# Swapping side chains on a minibinder for a GYD domain protein

The target is a GYD domain-containing protein from an Armatimonadota bacterium, possibly just one domain of it.

Target sequence: MPAFVLFTRLPAEAVSDPRGFRATAQRVSAALRQIPGVRWISSYAVLGPHDVVDVFEAPDSETATRVALTLRRLAGVSTETYPAVPWDDFLNLLDQVSEGS

The 69-residue starting binder: DETLREMERLLRSGDYDRALRLFAEAGDGRQWEAAREIVREDRDNPAAQEFMFAAMAIAFGGFLREVHN

The binder leans mainly on its third and fourth helices. Helix 3 offers Glu33 and Arg36 to the target's charged Arg9 and Asp51, while helix 4 lays phenylalanines on a mostly hydrophobic surface. All structures and binding effects here come from prediction, not laboratory measurement.

Each mutant is compared with the parent sequence, meaning the best design so far. Residues belong to the binder unless marked as the target's.

## Tryptophan in place of Glu33, tyrosine in place of Phe53 and Glu66

Are these swaps likely to hurt the interaction? Yes, badly, the prediction says. In the parent, Glu33 forms a salt bridge with target Arg9, Phe53 rests on target residues 45–47, and Glu66 meets target Ala25. The mutant cannot be placed reliably, and no one swap can be blamed.

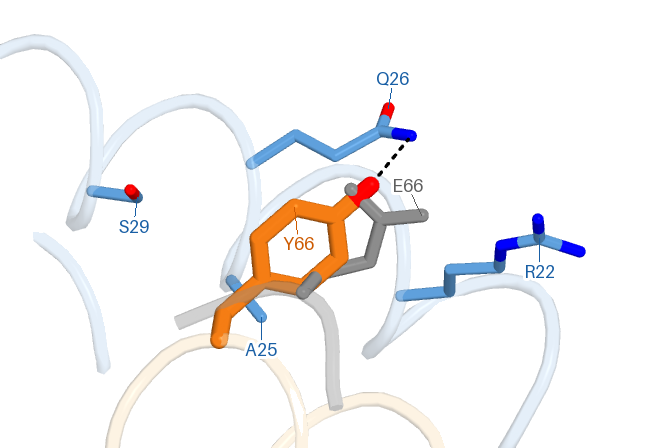
Tyrosine in place of Glu66 near target Arg22, Ala25, Gln26 and Ser29, with the old side chain gray, the new orange and target residues blue. Throughout, dashed lines are the polar contacts of just the one model drawn; the discussion ignores those that don't recur across predictions.

## Glutamine in place of Arg36, leucine in place of Phe63, tyrosine in place of Val67

Briefly, what happens to predicted binding? It is severely impaired, with no dependable arrangement emerging. Glutamine lacks the charge that pairs Arg36 with target Asp51, and the other swaps reshape the packing around target Ala25. Any of them could matter.

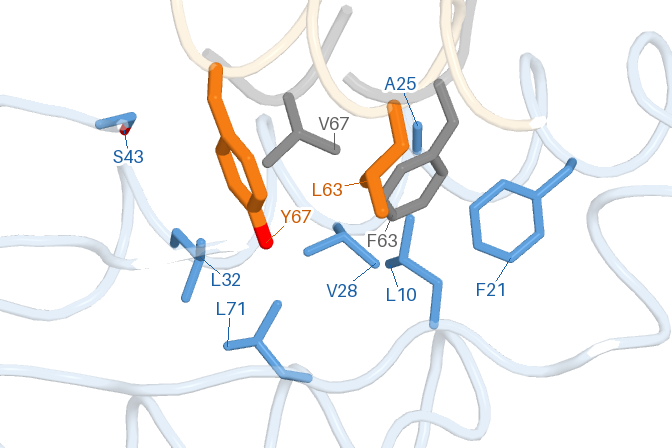
Leucine in place of Phe63 and tyrosine in place of Val67, near target Phe21, Ala25 and Val28.

## Proline in place of Phe53

True or false: this mutant should outperform the parent? False, it is predicted to fall far short, and its position is uncertain. The ring covering target Ala45, Val46 and Leu47 is gone, and proline may also distort helix 4.

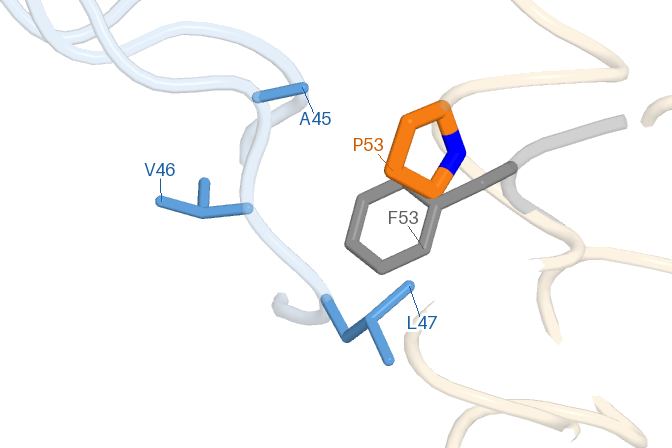
Proline in place of Phe53, beside target Ala45, Val46 and Leu47.

## Tyrosine in place of Glu33

Is this mutant predicted to bind more weakly or more strongly? Much more weakly, the prediction suggests, and no convincing complex emerges. Glu33 touches target Ala12 and balances the charge of target Arg9, which a bulky, neutral ring presumably cannot do.

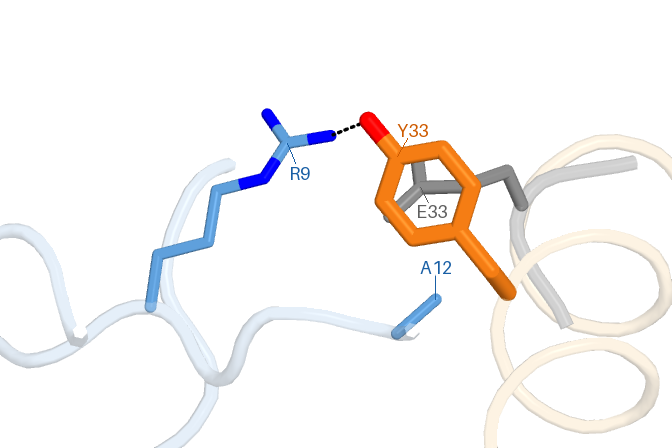
Tyrosine in place of Glu33, near target Arg9 and Ala12.

## Leucine in place of Gly27

Does this swap give better predicted affinity? Yes. The loop glycine only grazes target Val15, whereas leucine reaches target Pro18, plausibly extending the hydrophobic contact. This mutant becomes the parent sequence.

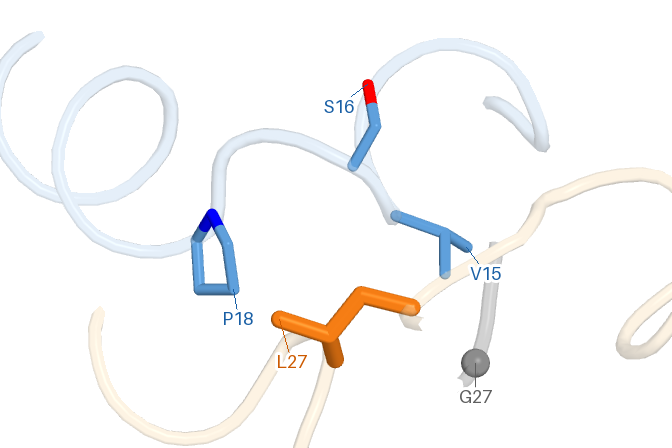
Leucine in place of Gly27, near target Val15, Ser16 and Pro18.

## Leucine in place of Phe60

What is the expected effect on binding? Decline, and a steep one. Phenylalanine spans target Leu10, Pro11, Val15 and Phe21; leucine keeps only Leu10 and adds Ala14. Despite new contacts elsewhere, Leu27, Trp32 and Glu33 lose packing, suggesting that the ring helps seat the binder.

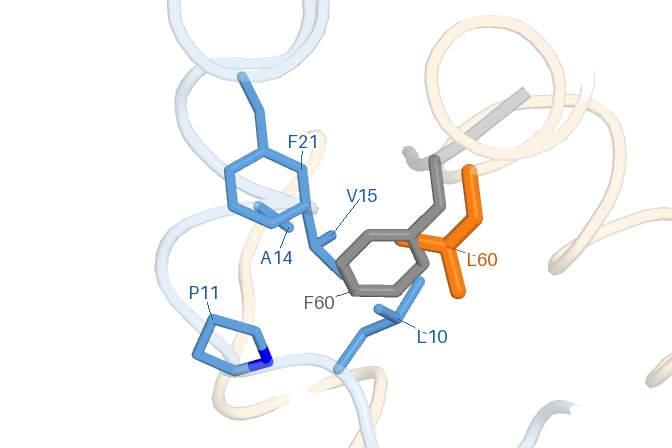
Leucine in place of Phe60, among target Leu10, Pro11, Ala14, Val15 and Phe21.

## Tryptophan in place of Phe60

Is this swap likely to hurt the interaction? Yes, though the predicted loss is smaller than with leucine. Tryptophan keeps target Leu10, Val15 and Phe21 but misses Pro11, and Trp32 leaves target Ala12. The site seems to favor a ring of phenylalanine's size.

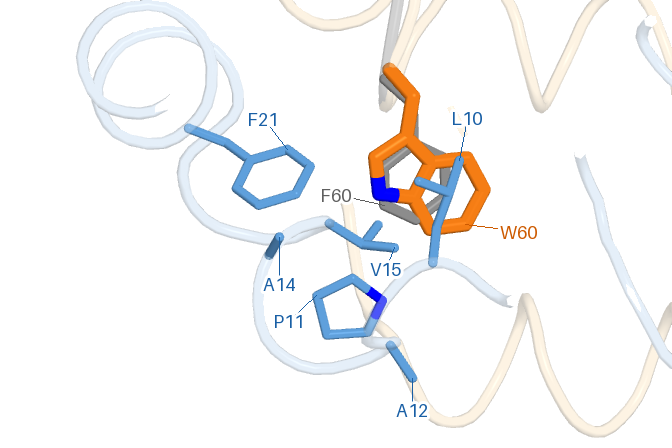
Tryptophan in place of Phe60, among target Leu10, Pro11, Val15 and Phe21.

## Alanine in place of Arg43, tyrosine in place of Met52 and His68

Briefly, how does predicted binding respond? It improves. Tyr52 keeps methionine's contact with target Leu47 and adds a hydrogen bond to target Asp51. Tyr68 preserves histidine's hydrogen bond to target Asp54 while packing against it and target Val52. Tyrosine's ring and hydroxyl seem suited to such mixed surfaces.

Position 43 only brushes target Leu47 either way, while Val39 and Arg40 settle onto that loop and Gln49 loosens. The credit cannot be divided, and all three swaps enter the parent sequence.

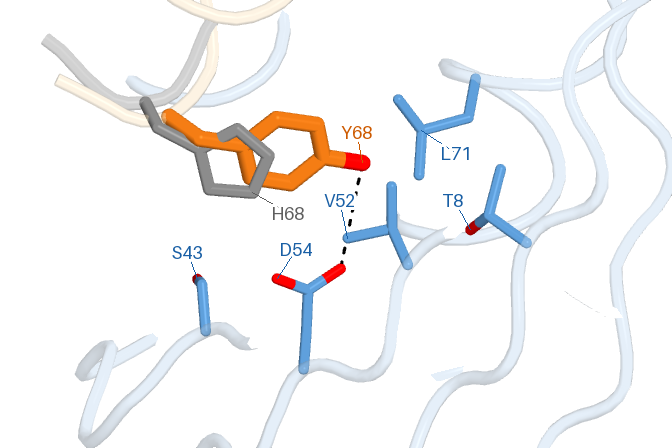
Tyrosine in place of His68, near target Ser43, Val52 and Asp54.

## Glutamine in place of Phe53, alanine in place of Phe63, tryptophan in place of Glu66

True or false: this mutant should beat the parent? False, its predicted binding is far poorer. Gln53 makes no lasting contact, and Ala63 retains only target Phe21. Trp66 gives up a salt bridge with target Arg22 and packs widely, including on target Ala25, Val28 and Ala75, which Phe63 used to cover. That apparently cannot offset the losses.

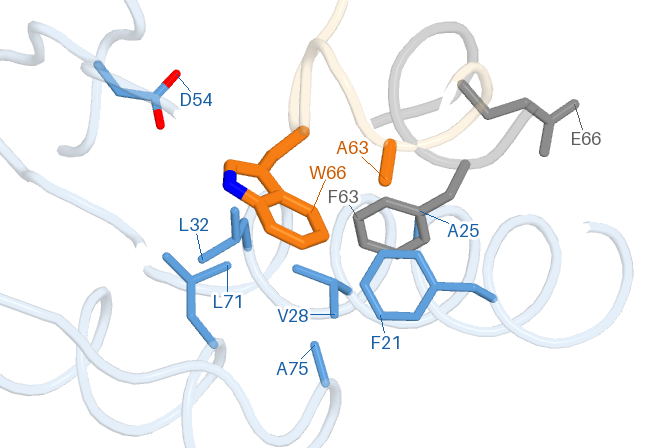
Tryptophan in place of Glu66 and alanine in place of Phe63 near target Phe21, Ala25 and Ala75, with the old binder laid onto the new pose.

## Tyrosine in place of Arg36, phenylalanine in place of Gln49, tryptophan in place of Phe53

Is the modelled binding weaker or stronger? Far weaker, the prediction suggests, with no trustworthy placement. Losing Arg36's salt bridge to target Asp51 could be responsible, as could crowding target Leu47 with larger side chains at 49 and 53.

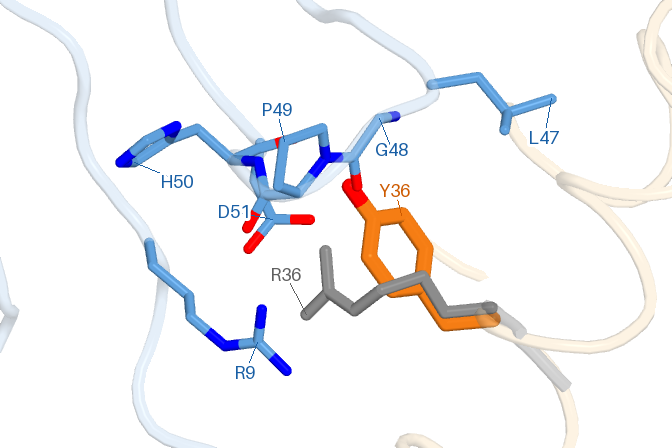
Tyrosine in place of Arg36, laid onto the parent's pose near target Arg9, Gly48 and Asp51.

## Isoleucine in place of Phe23

Does this swap raise predicted affinity? No, it lowers it sharply. Phenylalanine reaches target Val15, and the shorter isoleucine holds no contact. Leu27 shifts from target Pro18 to Val15, and Arg36 and Val39 lose packing, so Phe23 may also support the binder's shape.

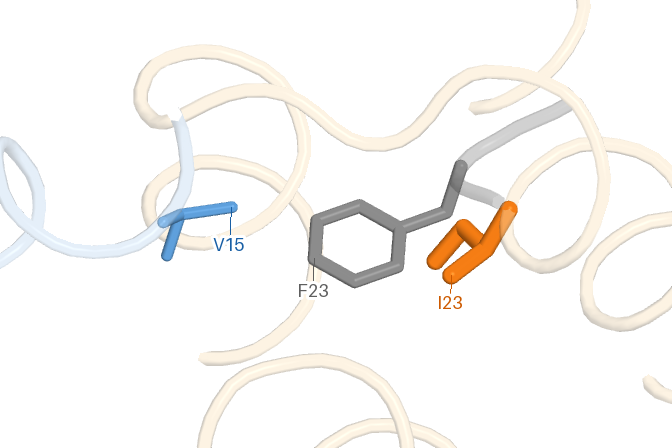
Isoleucine in place of Phe23, near target Val15.

## Leucine in place of Ile38, tryptophan in place of Phe63, histidine in place of Tyr68

What verdict describes the predicted change in binding? Decline. Trp63 gains a hydrogen bond to target Thr24 and some new packing but loses target Val28. His68 keeps the hydrogen bond to target Asp54 without tyrosine's packing, and position 38 stays off the interface. Leu27 also leaves target Pro18, so the cause is hard to isolate.

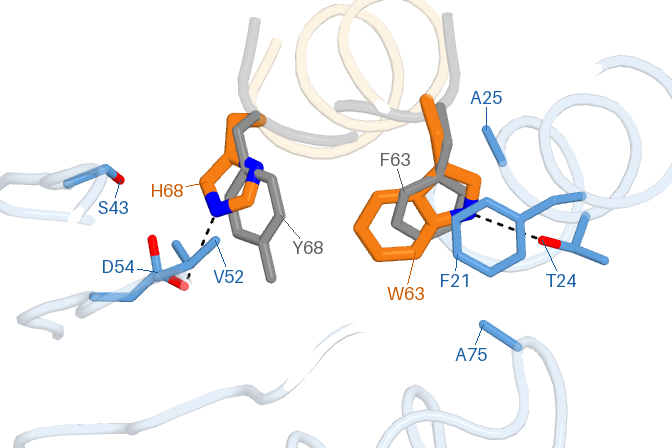
Tryptophan in place of Phe63 and histidine in place of Tyr68, near target Phe21, Thr24, Val52 and Asp54.

## Asparagine in place of Trp32, methionine in place of Arg40 and Phe63

Are these swaps expected to harm binding? Yes, greatly, and the modelled complex is unreliable. They remove the rings covering target Val15 and Phe21 along with the arginine lying on target residues 47–49. The combined loss may simply be too much.

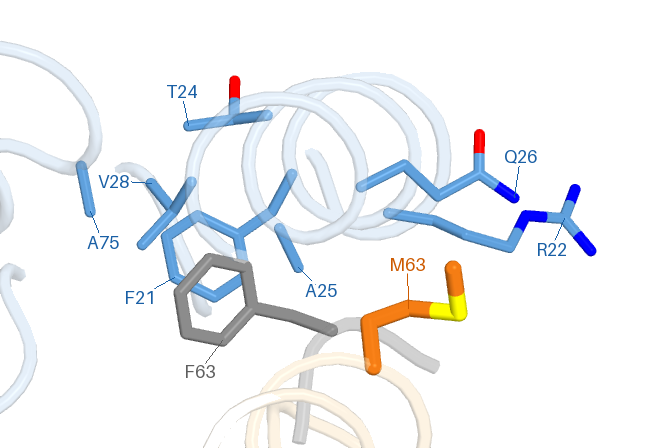
Methionine in place of Phe63, near target Phe21, Ala25, Val28 and Ala75.

## Isoleucine in place of Glu33, lysine in place of Val39, alanine in place of Arg40

In short, what is expected of binding? A severe loss, with no clear docking position. Isoleucine cannot pair with target Arg9, lysine brings charge to hydrophobic target Leu47, and alanine lacks arginine's reach. Each is a plausible cause.

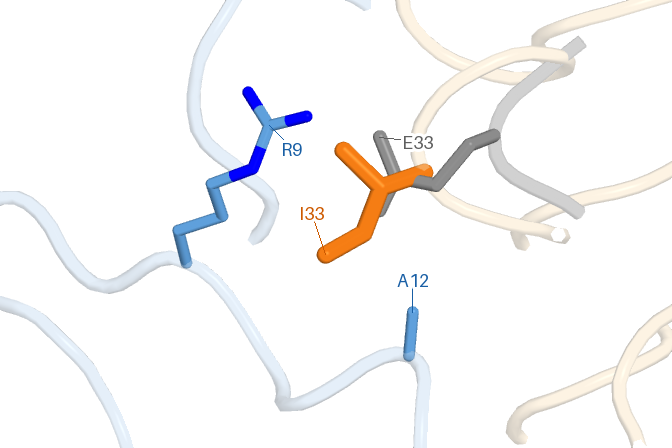
Isoleucine in place of Glu33, laid onto the parent's pose near target Arg9 and Ala12.

## Glutamine in place of Arg36, methionine in place of Ala59, glutamate in place of Tyr68

True or false: this mutant should do better than the parent? False, it is predicted to do much worse and cannot be positioned with confidence. Arg36's salt bridge is again removed, methionine may crowd target Val15, and glutamate may repel target Asp54.

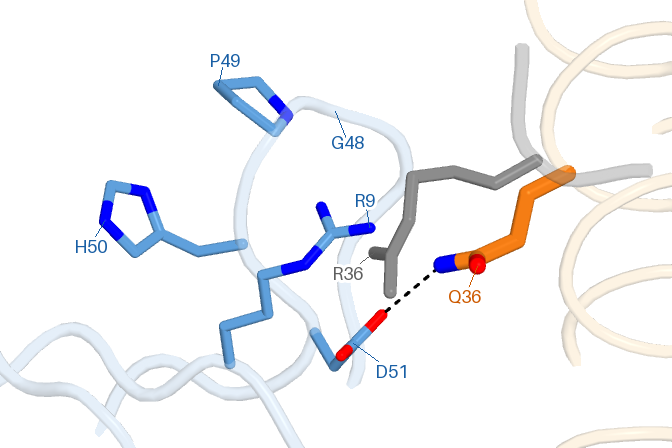
Glutamine in place of Arg36, near target Arg9, Gly48 and Asp51.

## Leucine in place of Gly29, lysine in place of Arg40, serine in place of Glu66

Is binding expected to weaken or strengthen? It is predicted to weaken considerably. Leu29 adds packing on target Ala12 and Glu13, but Lys40 keeps only target Leu47, missing Gly48 and Pro49. Ser66 loses the salt bridge to target Arg22 and scarcely reaches that helix. These losses may outweigh the gain.

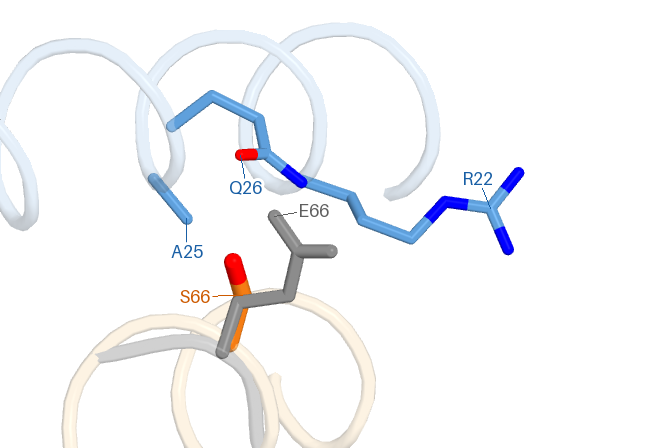
Serine in place of Glu66, near target Arg22, Ala25 and Gln26.

## Glutamine in place of Glu33, leucine in place of Met56, methionine in place of Glu66

Is predicted affinity any better? No, it is poorer. Gln33 and Met66 still touch target Ala12 and Ala25, respectively, but the salt bridges to target Arg9 and Arg22 vanish. Leu56 only skims target Asp51, where methionine packed. Lost charge pairing is a likely contributor.

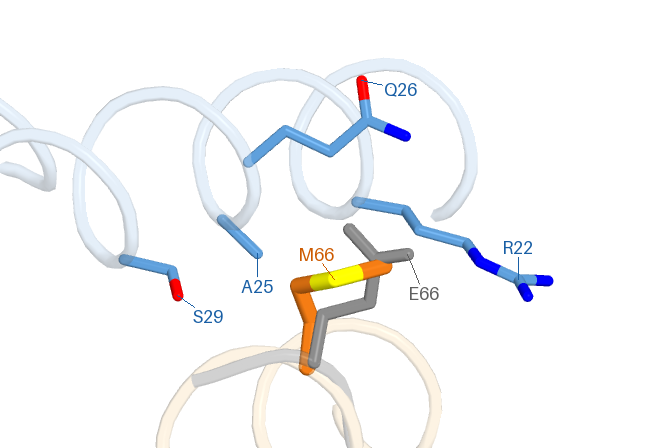
Methionine in place of Glu66, near target Arg22, Ala25 and Gln26.

## Phenylalanine in place of Met7

What is the predicted effect on binding? None to speak of. Neither side chain at this helix 1 position keeps contact with the target, and the parent stays.

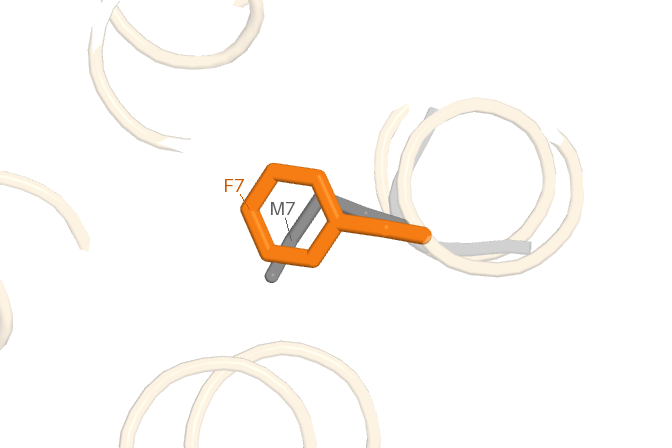
Phenylalanine in place of Met7, with no target residue close enough to draw.

## Asparagine in place of Ala26

Is this swap likely to hurt the interaction? No, it is predicted to stay about the same. Although next to Leu27, neither alanine nor asparagine engages the target, and the swap is not kept.

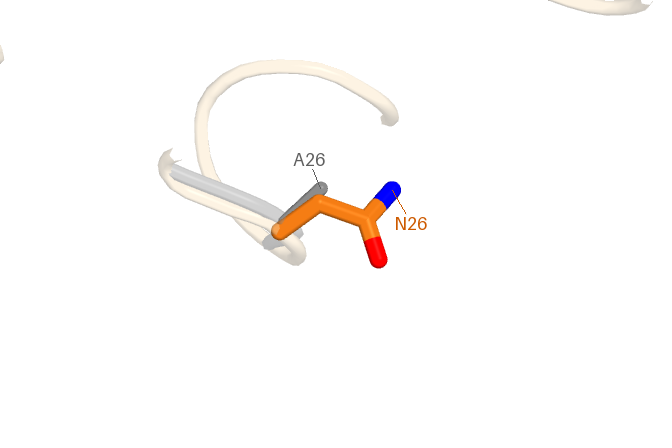
Asparagine in place of Ala26, with no target residue close enough to draw.

## The best design and what the target wants

The best design carries leucine in place of Gly27, alanine in place of Arg43, and tyrosine in place of Met52 and His68. Its interface is confidently modelled, and its predicted binding is far better than the starting design's.

Final sequence: DETLREMERLLRSGDYDRALRLFAEALDGRQWEAAREIVREDADNPAAQEFYFAAMAIAFGGFLREVYN

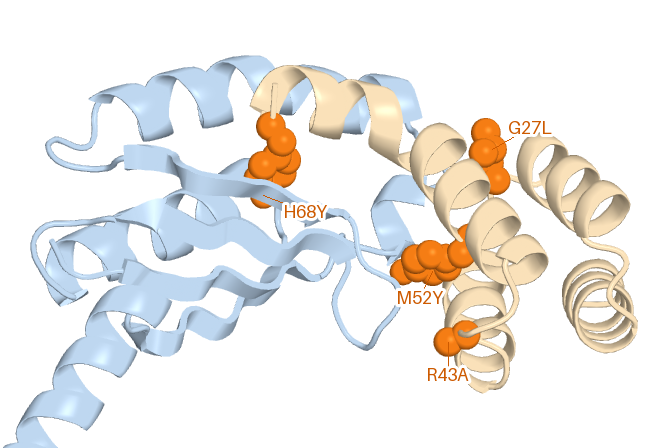
The final complex, with the target pale blue, the binder pale orange and the changed side chains as orange spheres.

The predictions favor phenylalanine at 23 and 60 against the target's Val15 patch, with leucine at 27 reaching target Pro18. They also favor glutamate at 33, opposite target Arg9, and keeping Phe53 on target residues 45–47. Swaps made singly support these choices, though at 53 only proline is tested alone.

Evidence from combined swaps is less direct. It favors keeping Trp32, Arg40 and Phe63 for packing, Arg36 and Glu66 for salt bridges, and tyrosines at 52 and 68 to pack and hydrogen-bond near the target's aspartates.

The predictions argue against neutralizing the salt bridges, resizing the central rings or putting proline at 53. They favor adding contact at the edges while leaving the hydrophobic center and its charge pairs intact.